The starting design is a nanobody modelled against a helical face and adjoining loop of a phosphopantetheine-binding protein from Actinomycetes. All structures and effects on binding described here are computed predictions, not measurements.

Target: MSAVMDRDEVFDVVTEVIAEILPAVAADQVTGRRTLAELGADSVDRVEIVVGILDRLGLAAPLAPFAAVPDLDALADLLTRLLREGGAS

Starting nanobody: QVQLVESGGGLVQAGGSLRLSCAASGSLSSYYLWGWYRQAPGKQRELVAAILSDGETHYADSVKGRFTLSRDNAKNTVYLQMNSLKPEDTAVYYCNVFDTRRYWGQGTQVTVSS

Folding the sequences together gives this model.
Amino acid sequence: MSAVMDRDEVFDVVTEVIAEILPAVAADQVTGRRTLAELGADSVDRVEIVVGILDRLGLAAPLAPFAAVPDLDALADLLTRLLREGGAS
Amino acid sequence: QVQLVESGGGLVQAGGSLRLSCAASGSLSSYYLWGWYRQAPGKQRELVAAILSDGETHYADSVKGRFTLSRDNAKNTVYLQMNSLKPEDTAVYYCNVFDTRRYWGQGTQVTVSS
């Protein structure tokens, strides 16, 4: 049995990294329907958050697909898929 | 693979200027984050400035208005122009790019004396 992180665990990592880069954001503000821009992230903040999550999860992945995600649910879904595939090119 | 070579550090008096260079060897994709971090003795490494592949830039509040990040695509190089330097800017400055994975330069020392 492989201990693959489930989506809720992935979302916890997303929440942790957001709090590190945007310290004014409370954890209960980080919900799946929100966007990073709505939480106060500028364009570079958003990329720094994605990079931080990839580092935390041990993933190597191109950044471009993350620019197209419409909300934090989609972000978590993409990350979960990458974890199960062992990293997408 | 991407290798980063930094240059341009040194000793300068307060109020002075330095320009750091970071040349990348190897190919970068069409979407990356390239920038500079710094670490002063006994402090955590902090982001100084970064540029996205599309040209968007970001600066730490402590350097806004004094530092300018630019990119020369023909030379595959980013530059950090540091003006109005303060002793608080003293640190090792690290070039960094994230492109599928993270790459770091070796670091270059910047020392600002009063």
């Amino acid at each position: 049995m492989s201990a693959v992180m489930d989506r809720d665990e992935v979302f916890d990592v997303v929440t942790e990294v957001i709090a590190e880069i945007l310290p004014a954001v409370a954890a209960d503000q980080v919900t799946g329907r929100r966007t990073l821009a709505e939480l106060g992230a500028d364009s570079v903040d958003r990329v720094e958050i994605v990079v931080g999550i990839l580092d935390r999860l041990g993933l190597a992945a191109p950044l471009a697909p993350f620019a197209a995600v419409p909300d934090l649910d989609a972000l978590a879904d993409l990350l979960t898929r990458l974890l199960r595939e062992g990293g997408a090119s | 693979q991407v290798q980063l070579v930094e240059s341009g550090g040194g000793l300068v008096q307060a109020g002075g200027s330095l320009r750091l260079s970071c040349a990348a060897s190897g190919s970068l994709s069409s979407y990356y984050l390239w920038g500079w971090y710094r670490q002063a003795p006994g402090k955590q490494r902090e982001l100084v400035a970064a540029i996205l592949s599309d040209g968007e830039t970001h600066y730490a509040d402590s350097v806004k208005g004094r530092f300018t990040l630019s990119r020369d695509n023909a030379k595959n190089t980013v530059y950090l122009q540091m003006n109005s330097l303060k002793p608080e800017d003293t640190a090792v400055y690290y070039c960094n790019v994230f492109d599928t994975r993270r790459y770091w330069g070796q670091g270059t020392q910047v020392t600002v004396s009063s």

Numbering is sequential along each chain, and residues belong to the nanobody unless labelled as the target's. In CDR1, Y31 lies against target L63, A64 and A67, and L33 against target V47 and E48. Framework Y37 and L47 also meet target E48. In CDR2, L52 covers target S43, V44 and V47, while H58 touches target V44 and hydrogen-bonds to target D42. In CDR3, F98 rests on target V51, L54 and L63, T100 forms a backbone hydrogen bond with target A61, and R102 makes a salt bridge with target D55. Each mutant is built on and compared with the reference, the best design so far.

The first mutant, L33→V with R102→N, ranks far worse. It cannot be placed reliably on the target. Valine shortens the reach toward target V47 and E48, and asparagine cannot form the salt bridge, so either could be responsible.

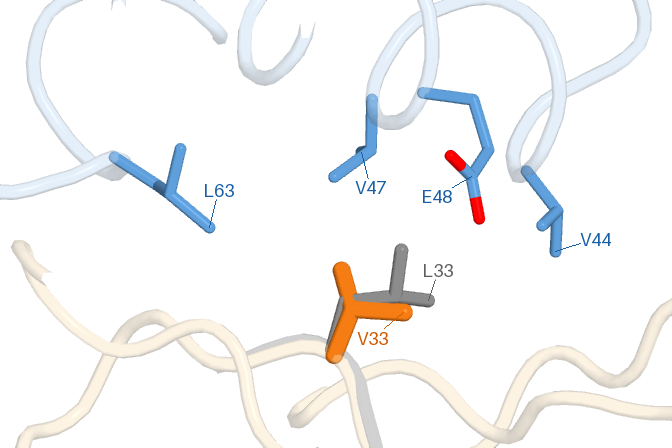
L33→V overlaid on the reference pose, with the old side chain gray, the new one orange, and target V44, V47, E48 and L63 blue. Throughout, dashed lines are the polar contacts of just the one model drawn; the text goes by what most predictions agree on, which may be fewer bonds.

L52→F is predicted to diminish binding greatly. No dependable binding mode emerges, suggesting that a rigid ring fits poorly where leucine meets target S43, V44 and V47.

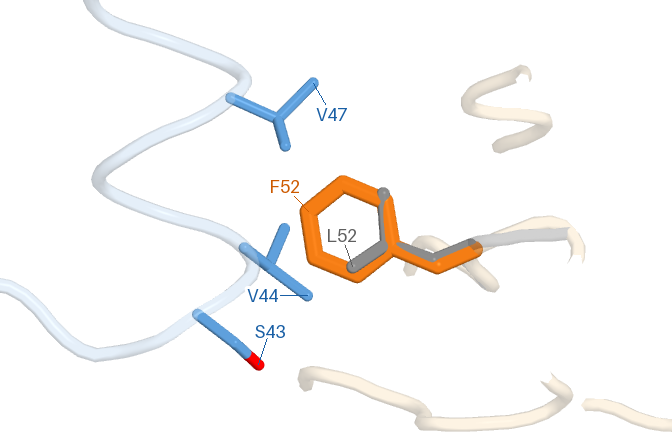
L52→F overlaid on the reference pose, beside target S43, V44 and V47.

H58→G ranks better and becomes the reference. Glycine gives up the hydrogen bond to target D42 and only grazes target V44. These losses do not explain the gain, which might reflect relieved crowding or a freer backbone.

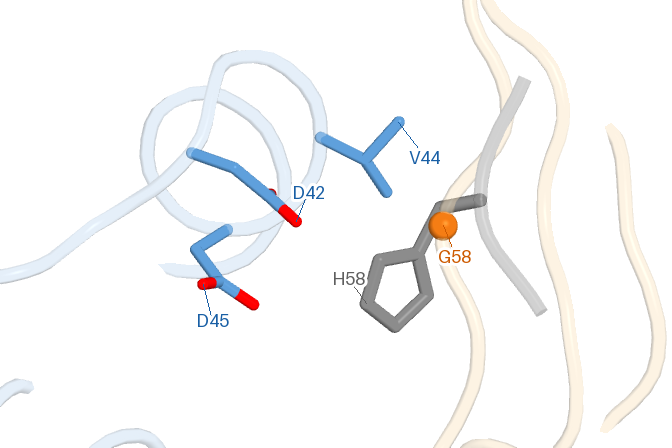
H58→G with target D42, V44 and D45.

With L52→N and R102→L, predicted binding is much weaker. The pose is uncertain. A polar amide faces target V44 and V47, and a hydrocarbon replaces the charge opposite target D55, both plausible mismatches.

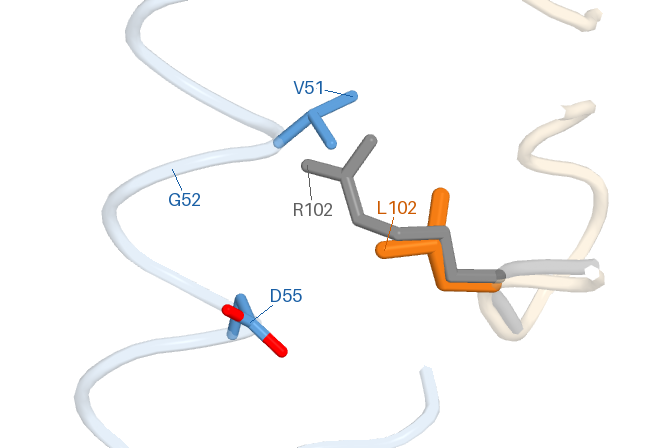
R102→L with target V51, G52 and D55.

L33→P with L52→F is far inferior by the score. Again the complex is poorly defined. Proline could distort the backbone near target V47 and E48, but phenylalanine was already damaging alone.

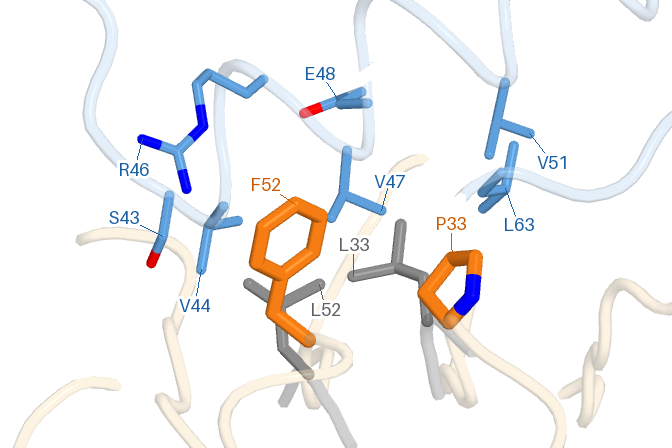
L33→P and L52→F with target S43, V44, V47, E48 and V51.

L52→W with R102→M is expected to reduce affinity sharply. No convincing arrangement is found. Tryptophan may fit as poorly as phenylalanine, while methionine keeps much of arginine's length but lacks the charge for target D55.

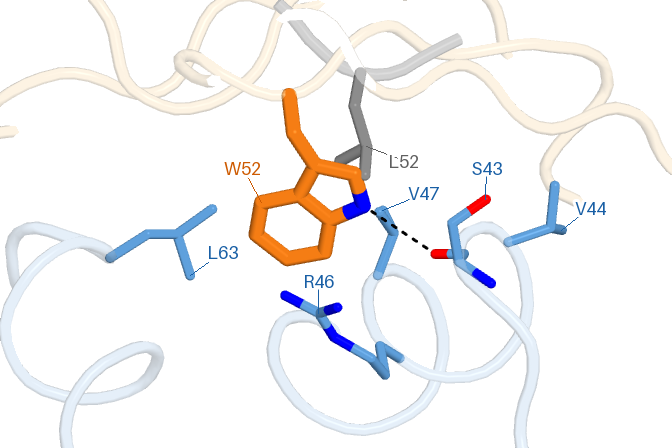
L52→W with target S43, V44, R46, V47 and L63.

The CDR1 substitution Y32→N ranks worse. Both residues only brush target L63, but Y31 loses target A67, while E56 gains a hydrogen bond to target S43. Tyrosine may therefore act indirectly, by supporting its loop.

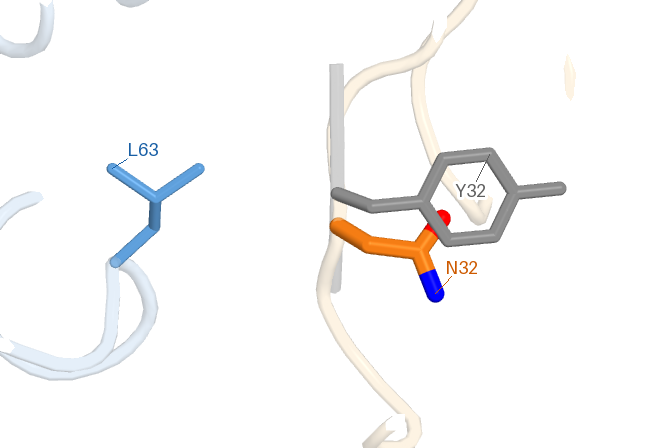
Y32→N with target L63.

For G58→V, predicted binding is far weaker. The nanobody has no reliable placement. Valine's branching close to the backbone may be awkward beside target V44; size alone is an unlikely cause, since the larger histidine was accommodated.

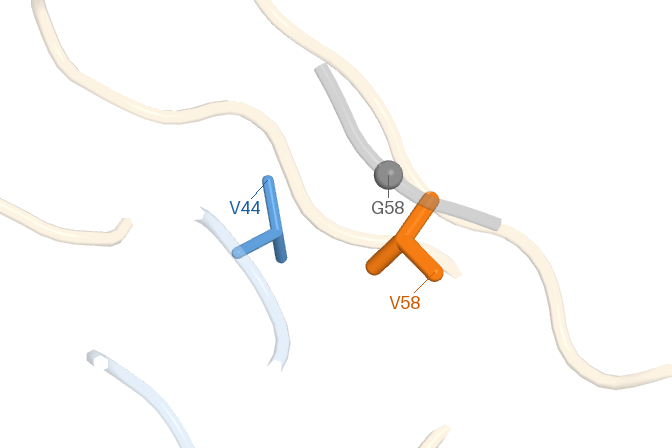
G58→V with target V44.

Y31→M with L52→I is predicted to boost binding, and both are carried forward. M31 keeps target L63, A64 and A67, I52 keeps target S43, V44 and V47, and L33 now also reaches target V51. Flexible methionine and reshaped branching may fit these largely nonpolar patches more closely, though their contributions cannot be separated.

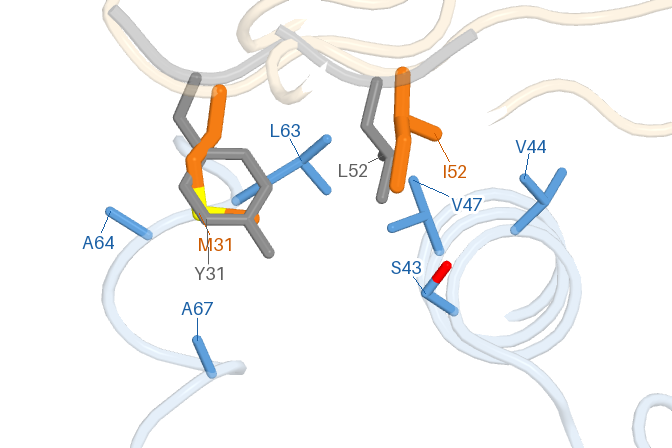
Y31→M and L52→I with target S43, V44, V47, L63, A64 and A67.

L33→D with T100→V ranks much worse. No trustworthy pose results. Aspartate would put a negative charge beside target E48 and the nonpolar target V47 and V51. Valine could in principle keep the backbone bond to target A61, making aspartate the likelier cause.

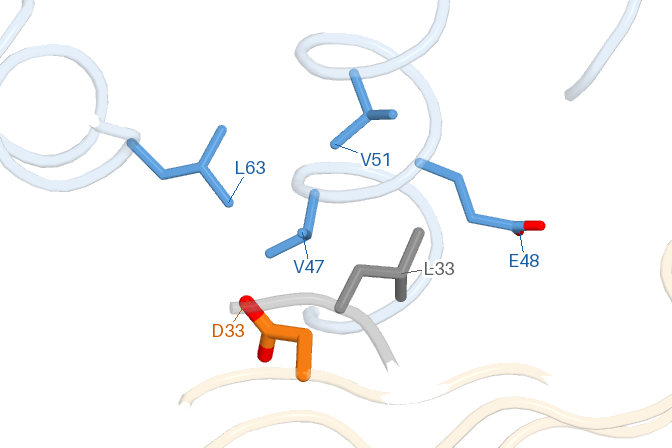
L33→D overlaid on the reference pose, beside target V47, E48, V51 and L63.

Y32→L is markedly inferior by the score. Leucine engages target L63 more fully, but M31 loses target L63 and A64, and T100 loses target A60. New contacts from Y37 and A50 to target E48, and from E56 to target S43, evidently do not compensate. Tyrosine again seems to help position its neighbor.

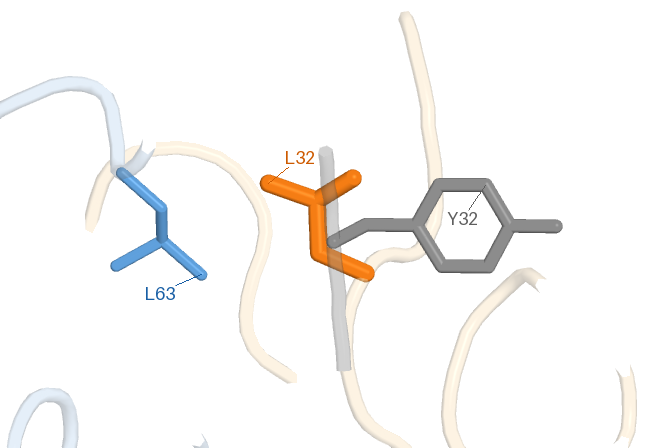
Y32→L with target L63.

M31→V with T100→W is expected to reduce affinity. The shorter valine leaves target L63, A64 and A67, although Y32 moves against target L63. W100 keeps the backbone bond and lies along target A61 and P62, but the R102 salt bridge disappears. Y37 and E56 gain hydrogen bonds, to no net benefit.

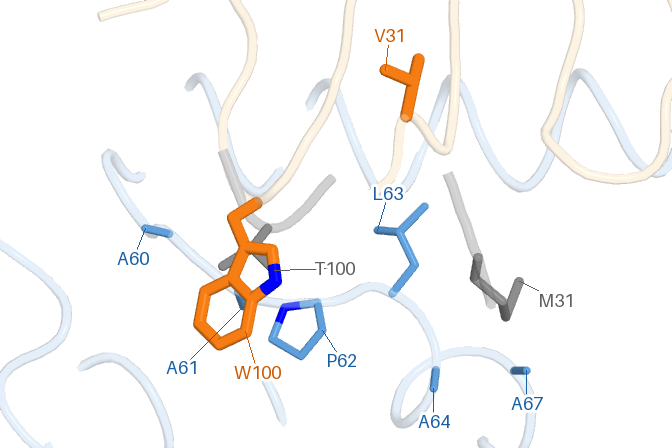
M31→V and T100→W with target A60, A61, P62, L63, A64 and A67.

Predicted binding is much weaker with I52→D. Aspartate loses target V47 and only skims target S43 and V44, while L33 loses target V51. A short, charged side chain appears ill suited to covering these valines.

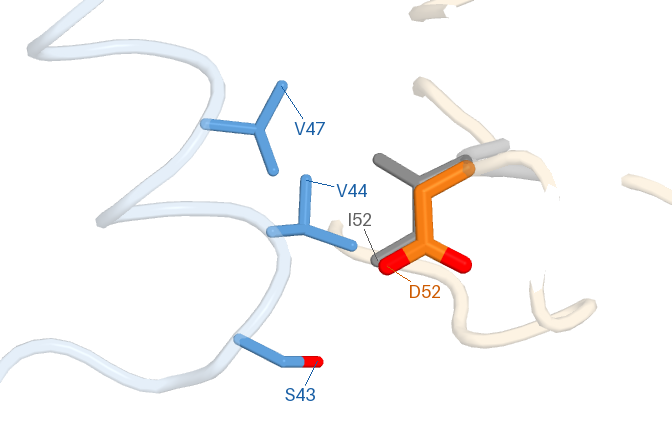
I52→D with target S43, V44 and V47.

L33→V, now alone, ranks worse. Valine retains target V47 but falls short of target E48 and V51, and T100 loses target A60. This position seems to need more reach.

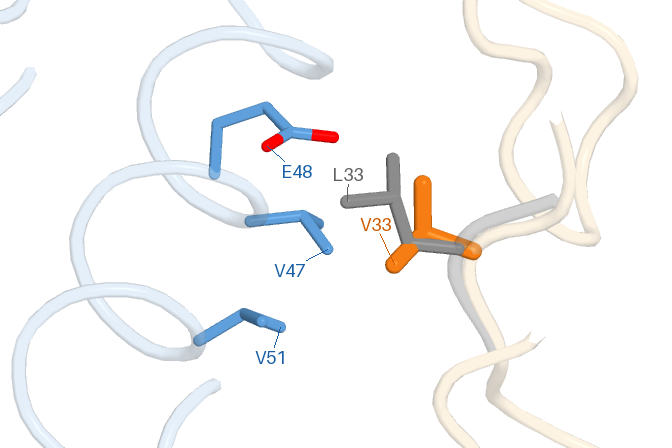
L33→V with target V47, E48 and V51.

L33→W with F98→Y is superior by the score and becomes the reference. Tryptophan spans target V44, V47 and E48, giving up target V51. Tyrosine preserves the ring's contacts with target V51, L54 and L63, and adds a hydrogen bond to the backbone of target A61. L47 loses target E48 and T100 loses target A60. Either the broader ring or the new hydroxyl could drive the gain.

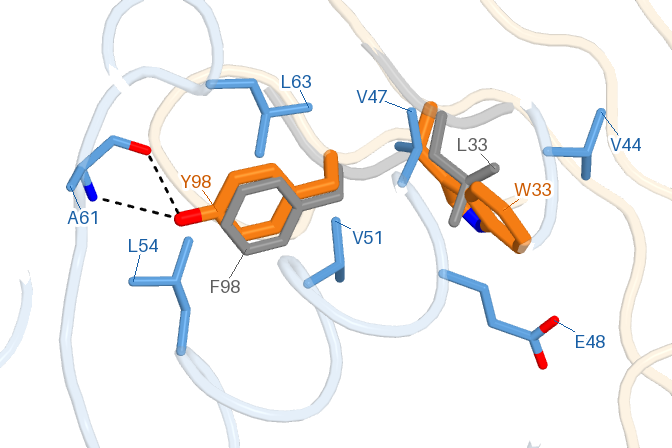
L33→W and F98→Y with target V44, V47, E48, V51, L54, A61 and L63.

W33→F with I52→L is predicted to diminish binding. Both positions keep their partners, and L47 regains target E48, but M31 loses target A67 and T100 loses target P62. Small changes in shape may shift the wider interface.

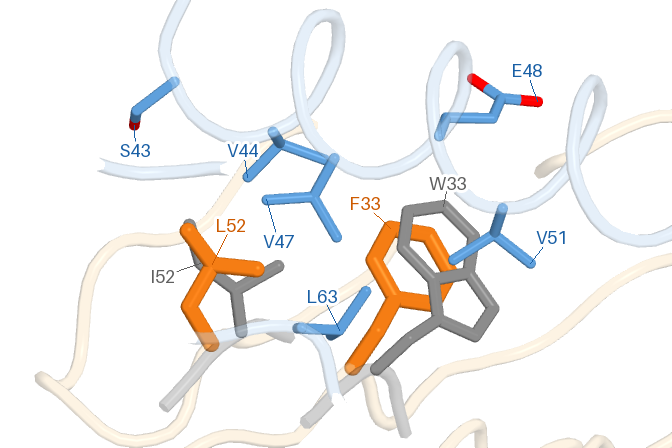
W33→F and I52→L with target S43, V44, V47, E48, V51 and L63.

The mutant combining W33→L and S53→D ranks worse. Leucine meets target V47 and V51 but releases target V44 and E48, the latter taken up by L47. Position 53 in CDR2 makes no lasting contact either way, which points to the lost tryptophan, although extra negative charge near an acidic target could also matter.

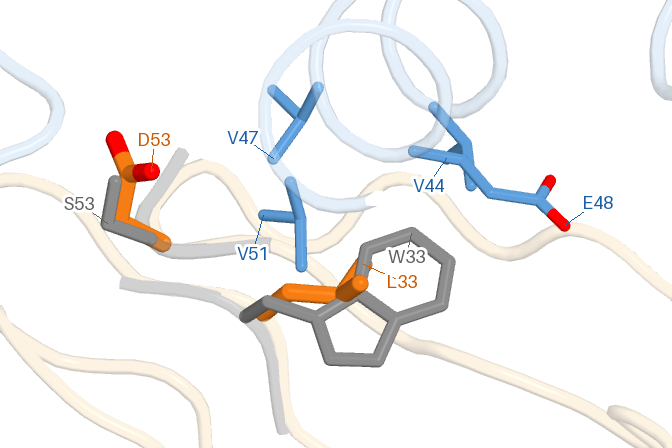
W33→L and S53→D with target V44, V47, E48 and V51.

I52→V with G58→N is expected to reduce affinity substantially. The shorter V52 keeps target V44 and V47 but loses target S43, which instead hydrogen-bonds to D54. N58 leans on target V44, and R102 loses its close packing against target D55. As with histidine and valine, a side chain at 58 brings no apparent benefit, but its effect here is not isolated.

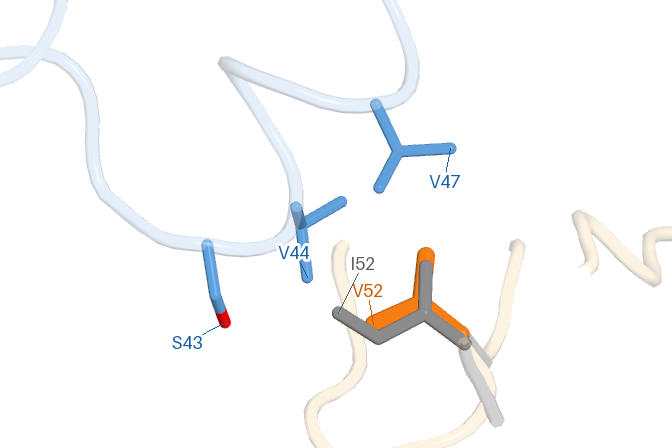
I52→V with target S43, V44 and V47.

The best design overall carries Y31→M, L33→W, L52→I, H58→G and F98→Y. It ranks far better than the start, and its interface is predicted with confidence.

Final nanobody: QVQLVESGGGLVQAGGSLRLSCAASGSLSSMYWWGWYRQAPGKQRELVAAIISDGETGYADSVKGRFTLSRDNAKNTVYLQMNSLKPEDTAVYYCNVYDTRRYWGQGTQVTVSS

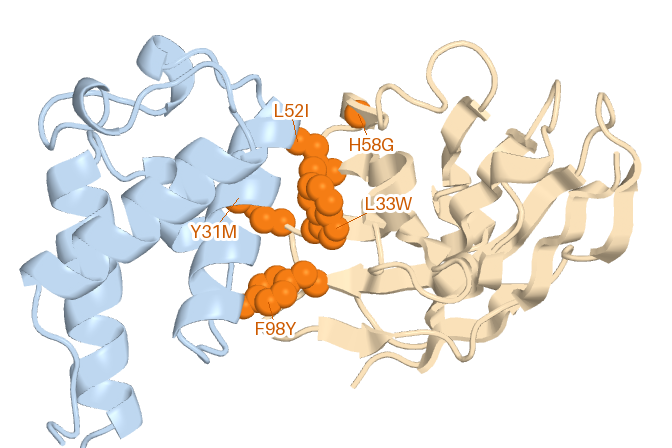
The final complex, with the target pale blue, the nanobody pale orange, and side chains that differ from the start as orange spheres.

Against this target, the predictions favor close nonpolar coverage with a few polar anchors. Position 31 suits a long side chain such as methionine over target L63, A64 and A67. Position 33 suits a broad ring such as tryptophan across target V44, V47 and E48, and position 52 a medium aliphatic residue such as isoleucine over target S43, V44 and V47. Tyrosine at 98 both covers target V51, L54 and L63 and bonds to the backbone of target A61. T100 adds a backbone bond to that same residue, and R102 pairs with target D55, although neither was varied alone. Tyrosine at 32 and glycine at 58 are preferred despite little direct contact. The predictions disfavor rings or polar groups at 52, short or acidic residues at 33 and valine at 58, and they counsel caution in removing the charge at 102.